The site in question poses a mixed chemical problem: its helices set aromatic side chains among arginines, amides and acidic groups, so a partner must cover greasy surface without stranding the polar atoms beside it. The target is an XRE family transcriptional regulator from Staphylococcus, possibly just one domain of it.

Target sequence: MKARPLNYRDRRFMGYRIANFRTNAEETQVQFSSRYKVKSLAVIRWECGENIPKMNVLKQMAIDFNTTVEWILYGEGEKDERSPMDQTKSWNVR

The binder is a nanobody, whose recognition loops are called CDR1, CDR2 and CDR3.

Starting design: QVQLQESGGGLVQAGGSLRLSCAASGSISSNDPMGWYRQAPGKQREFVAISFGKFLKYAGSVKGRFTISRDNAKNTVYLQMNSLEPEDTAVYYCNVETRRTEYWGQGTQVTVSA

Predicted structure:
């Protein structure tokens, strides 16, 4: 279990990752909020890095978008399932 | 290490258009936001636009006039600037933010004359 607190950069990046999930799903913040039974203001605050989603929400979000809670929070432990066209990644056939 | 090279700046009359490019070399991920900031003389650097996956965000002052796009195969981000105004005059900086640090280009001058 990770106990590392989220610093400013972590919260900004978490917000970007959540906004990208919603954008890929082609959903408004109202629609996205209904997935987790929260108000749309909660989604707004997640995406701007003001609030961190509760653990039960993070777990469901990880399932919904085929990733991990660790990746949502820190961008760690999981690479590229949502953006496979990463130039720095070698899709080396060798 | 990431190196960023901006291009496409110049002098343009009000109402005109420019397209800025920023090519990144080195190790970046499509999960590393890329974007644009600008700084006019005597002012603080301000956010212009950012691209993260399919998510795009713009400063209110440029929304509807500027379009950010990204070509992950070329590791390049673009800023299409339409309906330029003298107030858009600034040095435009490319930025990449990774989990550990951020990288900046040297900037490209955009000058919009009346």
């Amino acid at each position: 279990m990770k106990a590392r607190p989220l610093n400013y950069r972590d919260r900004r990046f978490m917000g970007y990752r959540i906004a990208n999930f919603r954008t890929n799903a082609e959903e408004t913040q109202v629609q996205f909020s209904s997935r987790y039974k929260v108000k749309s203001l909660a989604v707004i605050r997640w995406e701007c890095g003001e609030n961190i989603p509760k653990m039960n929400v993070l777990k469901q979000m990880a399932i919904d978008f085929n990733t991990t809670v660790e990746w949502i929070l820190y961008g760690e432990g999981e690479k590229d399932e949502r953006s496979p066209m990463d130039q720095t990644k070698s899709w080396n056939v060798r | 290490q990431v190196q960023l090279q901006e291009s496409g700046g110049g002098l343009v009359q009000a109402g005109g258009s420019l397209r800025l490019s920023c090519a990144a070399s080195g190790s970046i991920s499509s999960n590393d936001p890329m974007g644009w900031y600008r700084q006019a003389p005597g002012k603080q650097r301000e956010f212009v636009a950012i691209s993260f996956g399919k998510f795009l965000k713009y400063a209110g002052s440029v929304k509807g006039r500027f379009t950010i796009s990204r070509d992950n195969a070329k590791n390049t981000v673009y800023l299409q600037m339409n309906s330029l105004e003298p107030e858009d005059t600034a040095v435009y900086y490319c930025n990449v933010e990774t989990r550990r640090t951020e990288y900046w280009g040297q900037g490209t001058q955009v000058t919009v004359s009346a």

Residues are numbered sequentially along each chain, without an antibody numbering scheme. Every structure and outcome here comes from computational prediction of the interface, and none is measured. Each variant makes one change to the binder and is compared with the reference, the best design up to that point.

Problem: Does F55V, in CDR2, compromise predicted binding relative to the starting design?

Solution: Yes, it compromises it. The binder's F55 lies against target Y16, A19 and N20, whereas the valine variant has no reliable pose. A short, branched side chain probably cannot cover the same stretch of helix, though without a pose that remains an inference.

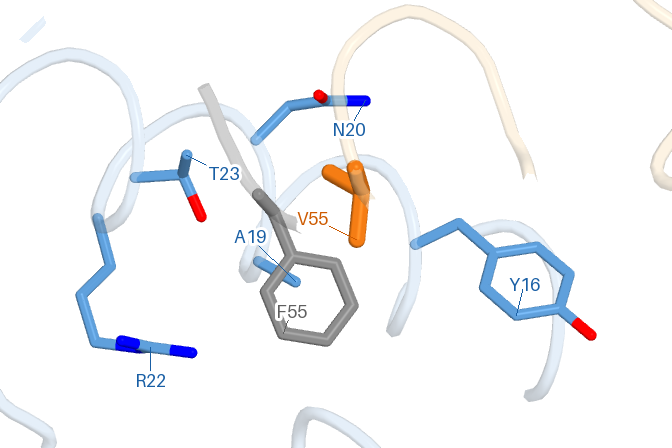
F55V near target Y16, A19 and N20, with the old side chain gray, the new one orange and target residues blue. Each close-up shows one of several predicted models, with close polar atoms joined by dashes; only those that persist from model to model count as bonds in the text.

Problem: In what direction, if any, would I28V in CDR1 move predicted binding?

Solution: It stays about where it was. The pose shifts, but neither isoleucine nor valine touches the target consistently, so trimming a methyl group here appears to cost little. The reference is unchanged.

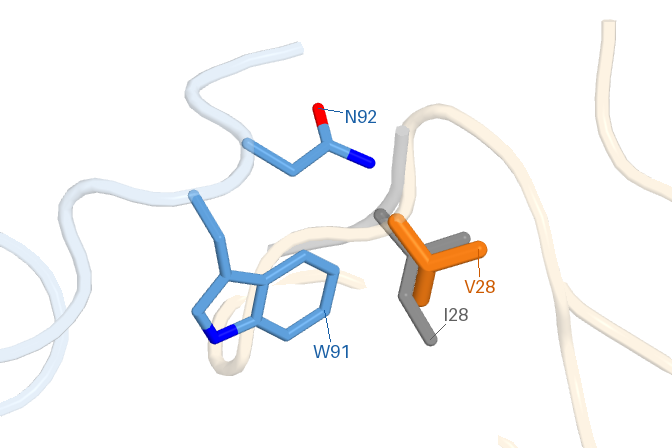
I28V, with the old binder laid onto the new pose and target W91 and N92 drawn.

Problem: Is the F55L variant predicted to be a stronger binder than the reference?

Solution: No, weaker. Again there is no trustworthy pose to replace the phenylalanine's fit against target Y16, A19 and N20. Leucine is longer than valine and still hydrophobic, which hints that the flat ring itself matters.

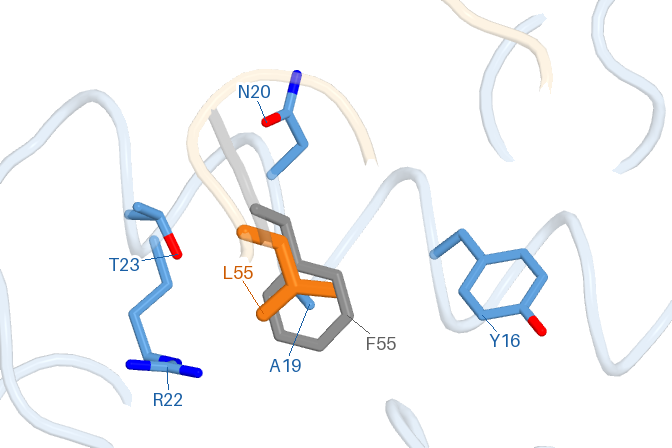
F55L beside target Y16, A19 and N20.

Problem: Up, down or flat: how does N31W in CDR1 affect predicted binding?

Solution: Up. The binder's asparagine rests only on target W71. In a shifted pose, tryptophan keeps that contact, reaches target S83, P84 and Q87, and hydrogen-bonds to the backbone of target R82. Binder K54 also picks up target M85. The indole offers both a broad face and a hydrogen-bond donor, which plausibly suits this partly aromatic, partly polar patch. N31W joins the reference.

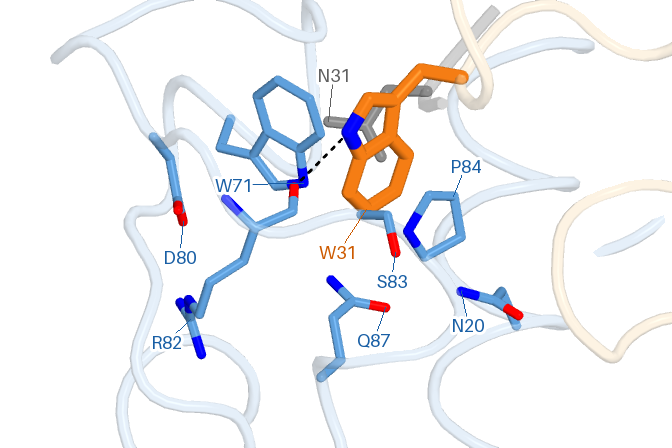
N31W among target W71, R82, S83, P84 and Q87.

Problem: Does F52L in CDR2 compromise predicted binding?

Solution: Yes, it does. Binder F52 packs against target Y16, R17 and N20. Leucine keeps Y16, adds P84 and makes a backbone hydrogen bond to N20, but gives up the packing on R17 and N20.

Its neighbors rearrange too. Binder W31 gains target R17 and N20, and binder F55 gains a backbone hydrogen bond to target T23 while losing Y16. Binder K54 loses its hydrogen bond to target N20 and its contact with T23. The ring at 52 seems to seat the loop in a way these replacements cannot match.

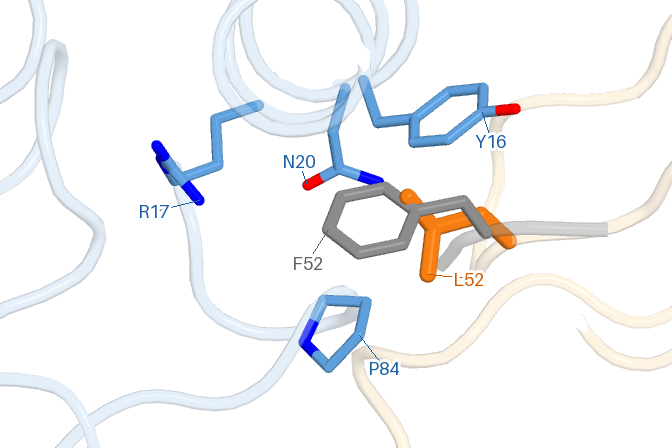
F52L with target Y16, R17, N20 and P84.

Problem: Which way, if any, would F55I move predicted binding?

Solution: Sharply downward. In this reference, binder F55 sits on target Y16 and A19, and with isoleucine the complex cannot be placed with confidence. Another aliphatic side chain falls short, adding weight to the idea that this helix face prefers a ring.

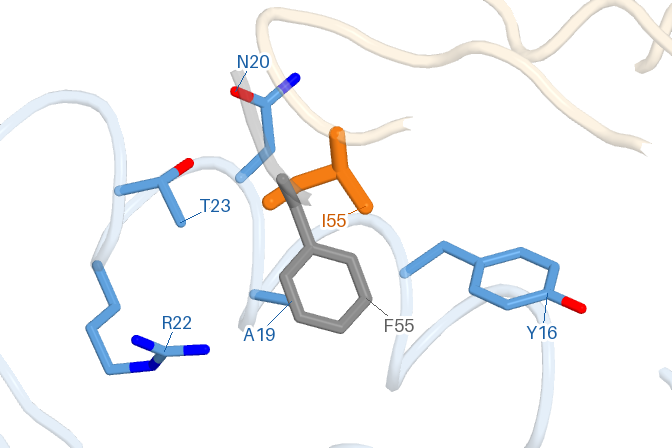
F55I next to target Y16, A19 and N20.

Problem: Is the T101A variant, altered in CDR3, expected to bind more strongly than the reference?

Solution: No, more weakly. Threonine and alanine both just graze target R9, and binder R99 even gains a backbone hydrogen bond to that arginine. The contacts do not explain the decline.

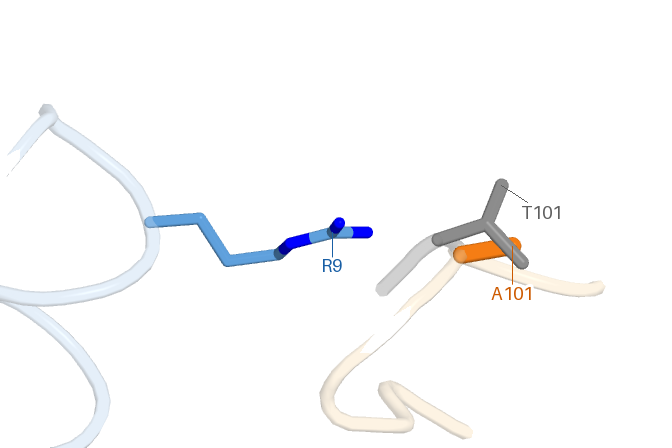
T101A near target R9.

Problem: Up, down or flat: what does S30R in CDR1 do to predicted binding?

Solution: Up. The binder's serine brushes target S83 and P84, while arginine brushes target D86 instead. Binder E97 gains packing on target R9, although binder W31 loses target S83, Q87 and the hydrogen bond to R82. A positive charge near an aspartate may help, but so light a contact leaves the gain only partly explained. S30R is carried forward.

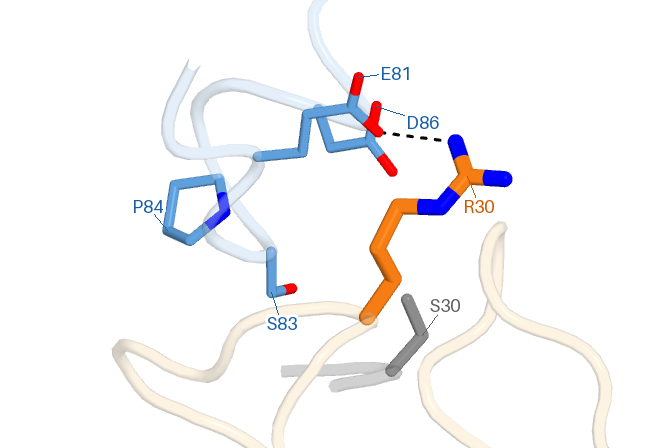
S30R with target S83, P84 and D86.

Problem: Does W31L compromise predicted binding relative to the reference?

Solution: Yes, severely. Both side chains pack on target W71, so the partner is the same, though leucine has less surface to offer it. Elsewhere, binder R99 gains a backbone hydrogen bond to target R9 but comes close to the like charge of target R17. Reduced coverage and repulsion could both contribute.

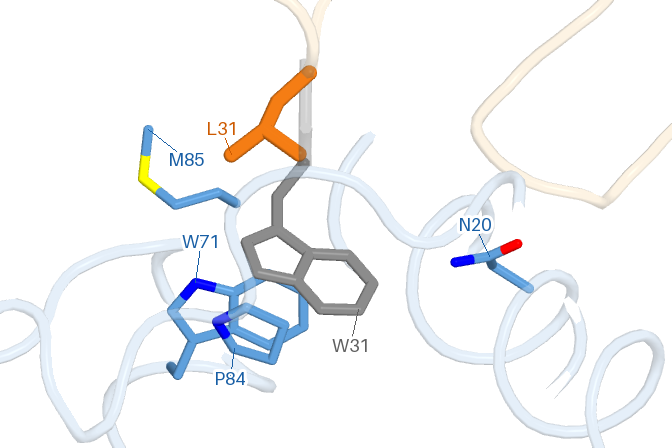
W31L near target W71, P84 and M85.

Problem: In what direction, if any, would T98S in CDR3 move predicted binding?

Solution: Far downward. Binder T98 hydrogen-bonds to target R9 through its backbone, and the serine variant yields no dependable pose. Serine has the same backbone atoms, so the missing methyl group may matter indirectly, perhaps by holding the loop in shape.

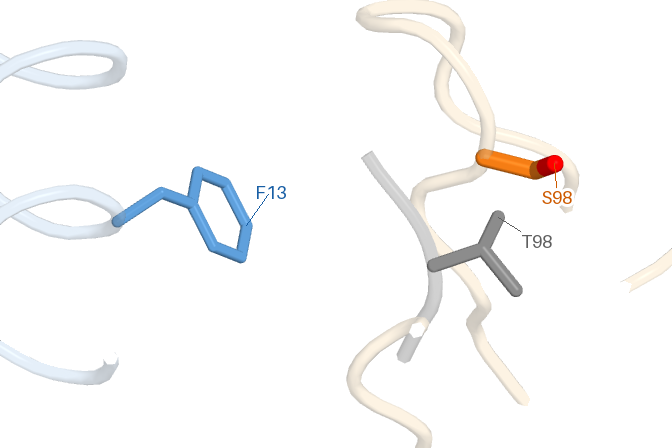
T98S beside target F13.

Problem: Is the P33A variant, altered in CDR1, a stronger predicted binder than the reference?

Solution: Yes, stronger. The binder's proline packs on target F13 and Y16, and alanine keeps only Y16. The pose shifts, however: binder F52 now reaches target F13 and binder R99 packs on target G75, while binder T98 gives up its hydrogen bond to target R9. Removing the rigid proline ring plausibly lets the surrounding residues settle better. The reference now carries S30R, N31W and P33A.

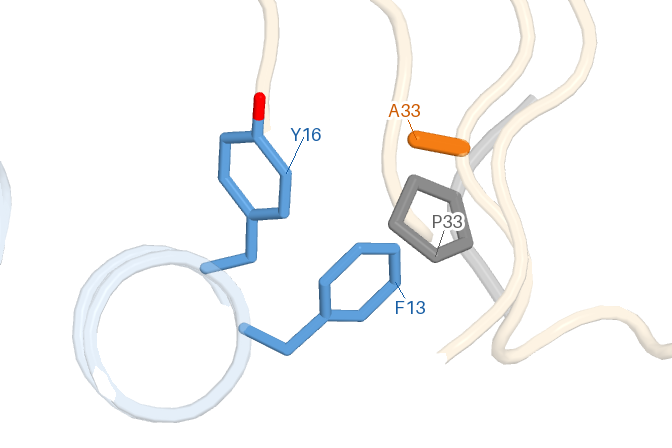
P33A facing target F13 and Y16.

Problem: Up, down or flat: how does W31L affect predicted binding in this new background?

Solution: Down. Binder W31 now spans target W71, S83 and M85, and leucine holds W71 and M85 but misses S83. Binder F52 gains target M85, while binder R99 loses target G75. The drop is smaller than before, yet both results suggest that the indole's breadth is useful.

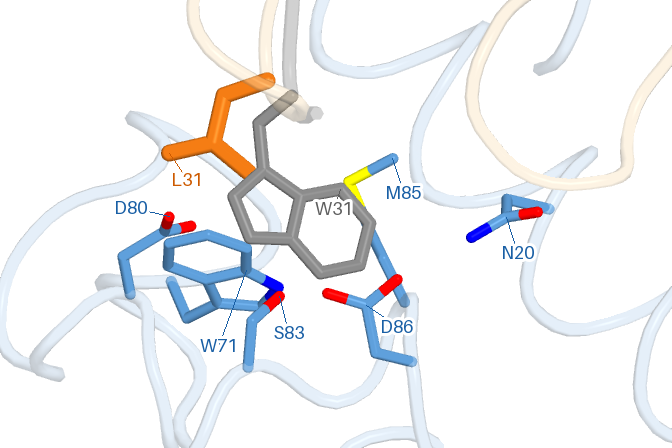
W31L among target W71, S83 and M85.

Problem: Does R99M in CDR3 compromise predicted binding?

Solution: No, it roughly matches the reference. Binder R99 packs on target F13 and G75, hydrogen-bonds to the backbone of target Y74 and forms a salt bridge with target E76. Methionine simply packs on target D10 and F13. Meanwhile, binder R30 gains target S83 and binder T98 recovers its backbone hydrogen bond to target R9. These gains may offset the losses, or the salt bridge may be worth little once the cost of shedding water is paid. Arginine stays.

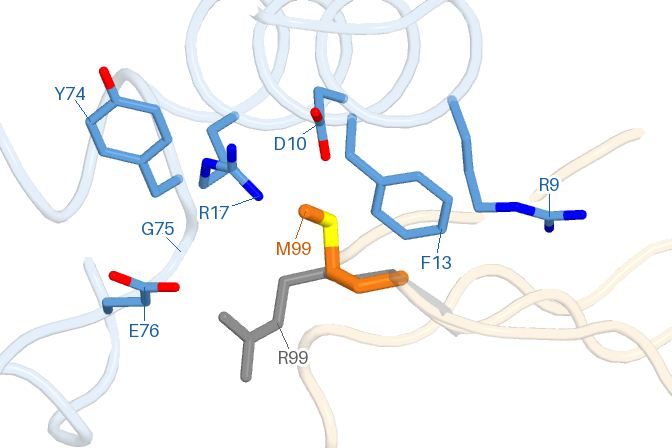
R99M with target D10, F13, Y74, G75 and E76.

Problem: Which way, if any, would T98I move predicted binding?

Solution: Steeply downward. The binder's threonine lightly touches target R9 and F13, and isoleucine makes no consistent contact. Next door, binder R99 comes off target F13 and G75. Binder R100 gains a salt bridge with target D10 but also approaches the like charge of target R4. Since both a smaller and a larger residue fare badly, threonine's particular size and hydroxyl may help organize CDR3.

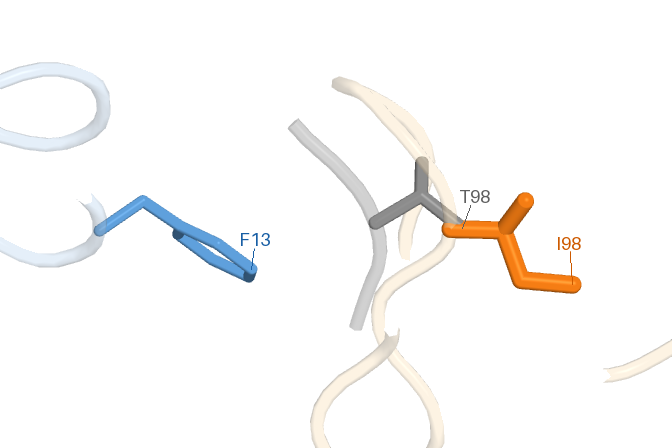
T98I near target F13.

Problem: With the current CDR1, is the F55L variant predicted to be stronger than the reference?

Solution: No, weaker. This time there is a pose to inspect. Phenylalanine covers target Y16, A19 and N20, while leucine retains Y16 and A19 but loses N20. That fits the earlier inference that the ring covers more of this helix than the aliphatic substitutes can.

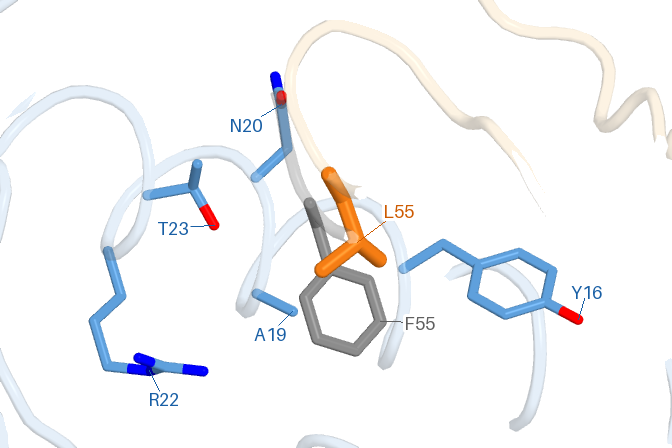
F55L alongside target Y16, A19 and N20.

Problem: Up, down or flat: how does I50T in CDR2 affect predicted binding?

Solution: Essentially flat. The binder's isoleucine only skims target Y16, and threonine packs against it. The closer contact brings no clear benefit, perhaps because the side chain is also less hydrophobic. The reference keeps I50.

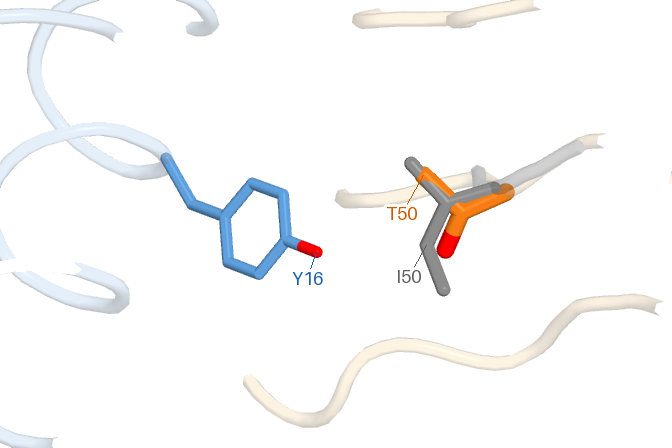
I50T beside target Y16.

Problem: Does R30L compromise predicted binding?

Solution: No, it comes out about even. In the current reference, binder R30 forms a salt bridge with target D86, whereas leucine merely grazes target S83. Losing the ion pair costs little, which cautions against crediting the earlier S30R gain to charge alone. R30 remains.

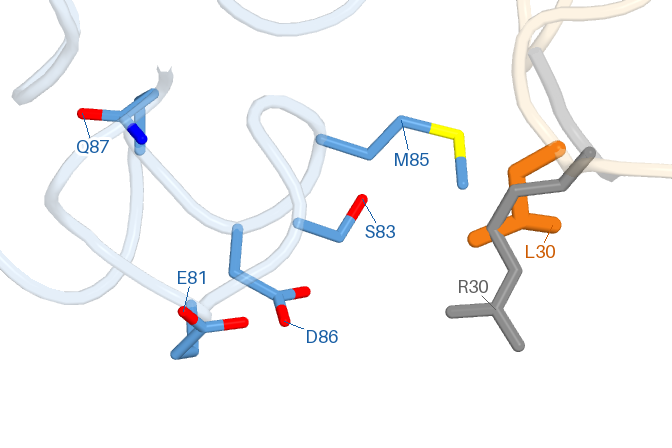
R30L with target S83, M85 and D86.

Problem: In what direction, if any, would W31P move predicted binding?

Solution: A long way downward. Tryptophan's packing on target W71, S83 and M85 disappears, leaving proline with a faint touch on target F13. Proline lacks the reach of an indole and also restricts the backbone, so it may distort CDR1 as well as vacate the patch.

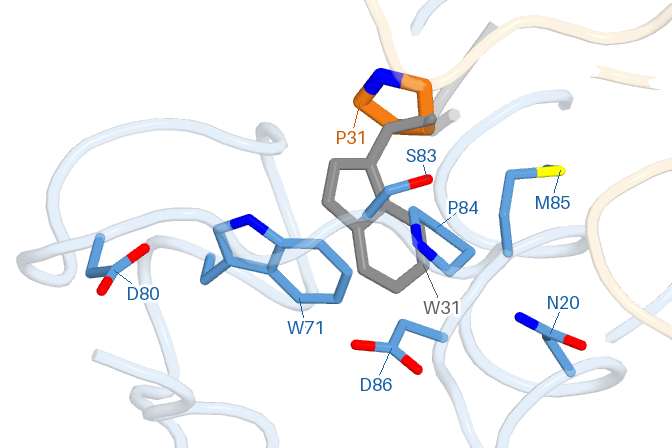
W31P near target W71, S83 and M85.

Problem: Is the A33S variant a stronger predicted binder than the reference?

Solution: No, about equivalent. The binder's alanine packs on target Y16, while serine makes glancing contact with target F13 and Y16. Both small residues seem to fit here, and the hydroxyl adds no evident advantage. Alanine stays.

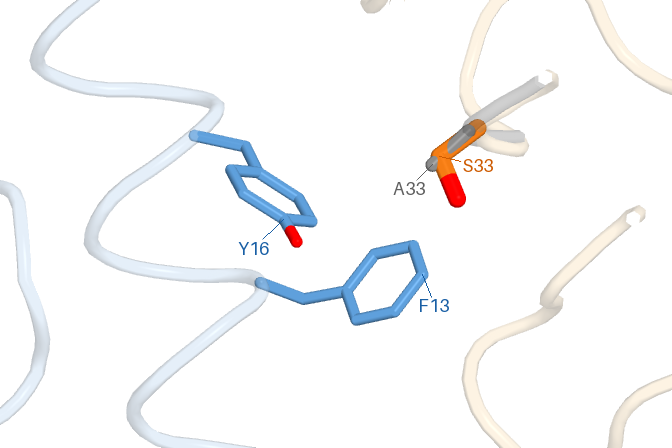
A33S facing target F13 and Y16.

The best design overall carries S30R, N31W and P33A. It is predicted to bind far better than the starting design, and its modelled interface is a confident one.

Final design: QVQLQESGGGLVQAGGSLRLSCAASGSISRWDAMGWYRQAPGKQREFVAISFGKFLKYAGSVKGRFTISRDNAKNTVYLQMNSLEPEDTAVYYCNVETRRTEYWGQGTQVTVSA

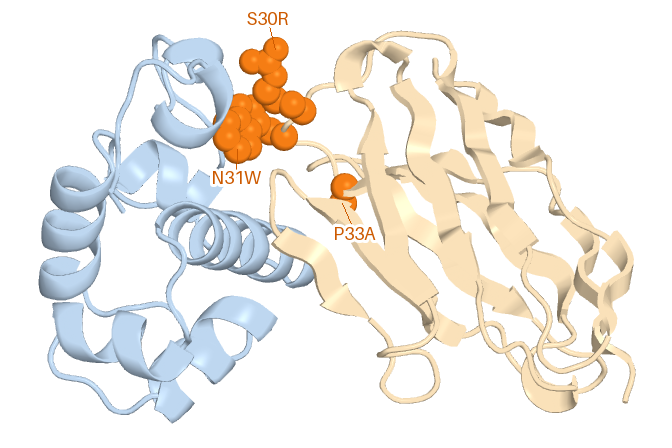
The whole final complex, with the target pale blue, the binder pale orange and side chains that differ from the start shown as orange spheres.

What does this target want from a binder? The predictions favor broad aromatic side chains at binder positions 31, 52 and 55. W31 covers target W71, S83 and M85, F52 lies on target F13, Y16, R17 and N20, and F55 covers target Y16, A19 and N20. They also favor a small residue at binder position 33, alanine or serine, facing target Y16, and threonine at 98 and 101, although those threonines make little direct contact.

Polar contacts complete the modelled interface. Binder E97 pairs with target R9 and R12, and the backbone of binder K54 hydrogen-bonds to target N20, but neither position is varied, so their worth is untested. The salt bridges from binder R30 and R99 look negotiable, since leucine and methionine respectively do about as well, and binder positions 28 and 50 tolerate the modest changes tried.

The predictions argue against swapping the aromatic rings for aliphatic side chains, placing proline at binder position 31 or 33, and replacing T98, even with something as similar as serine.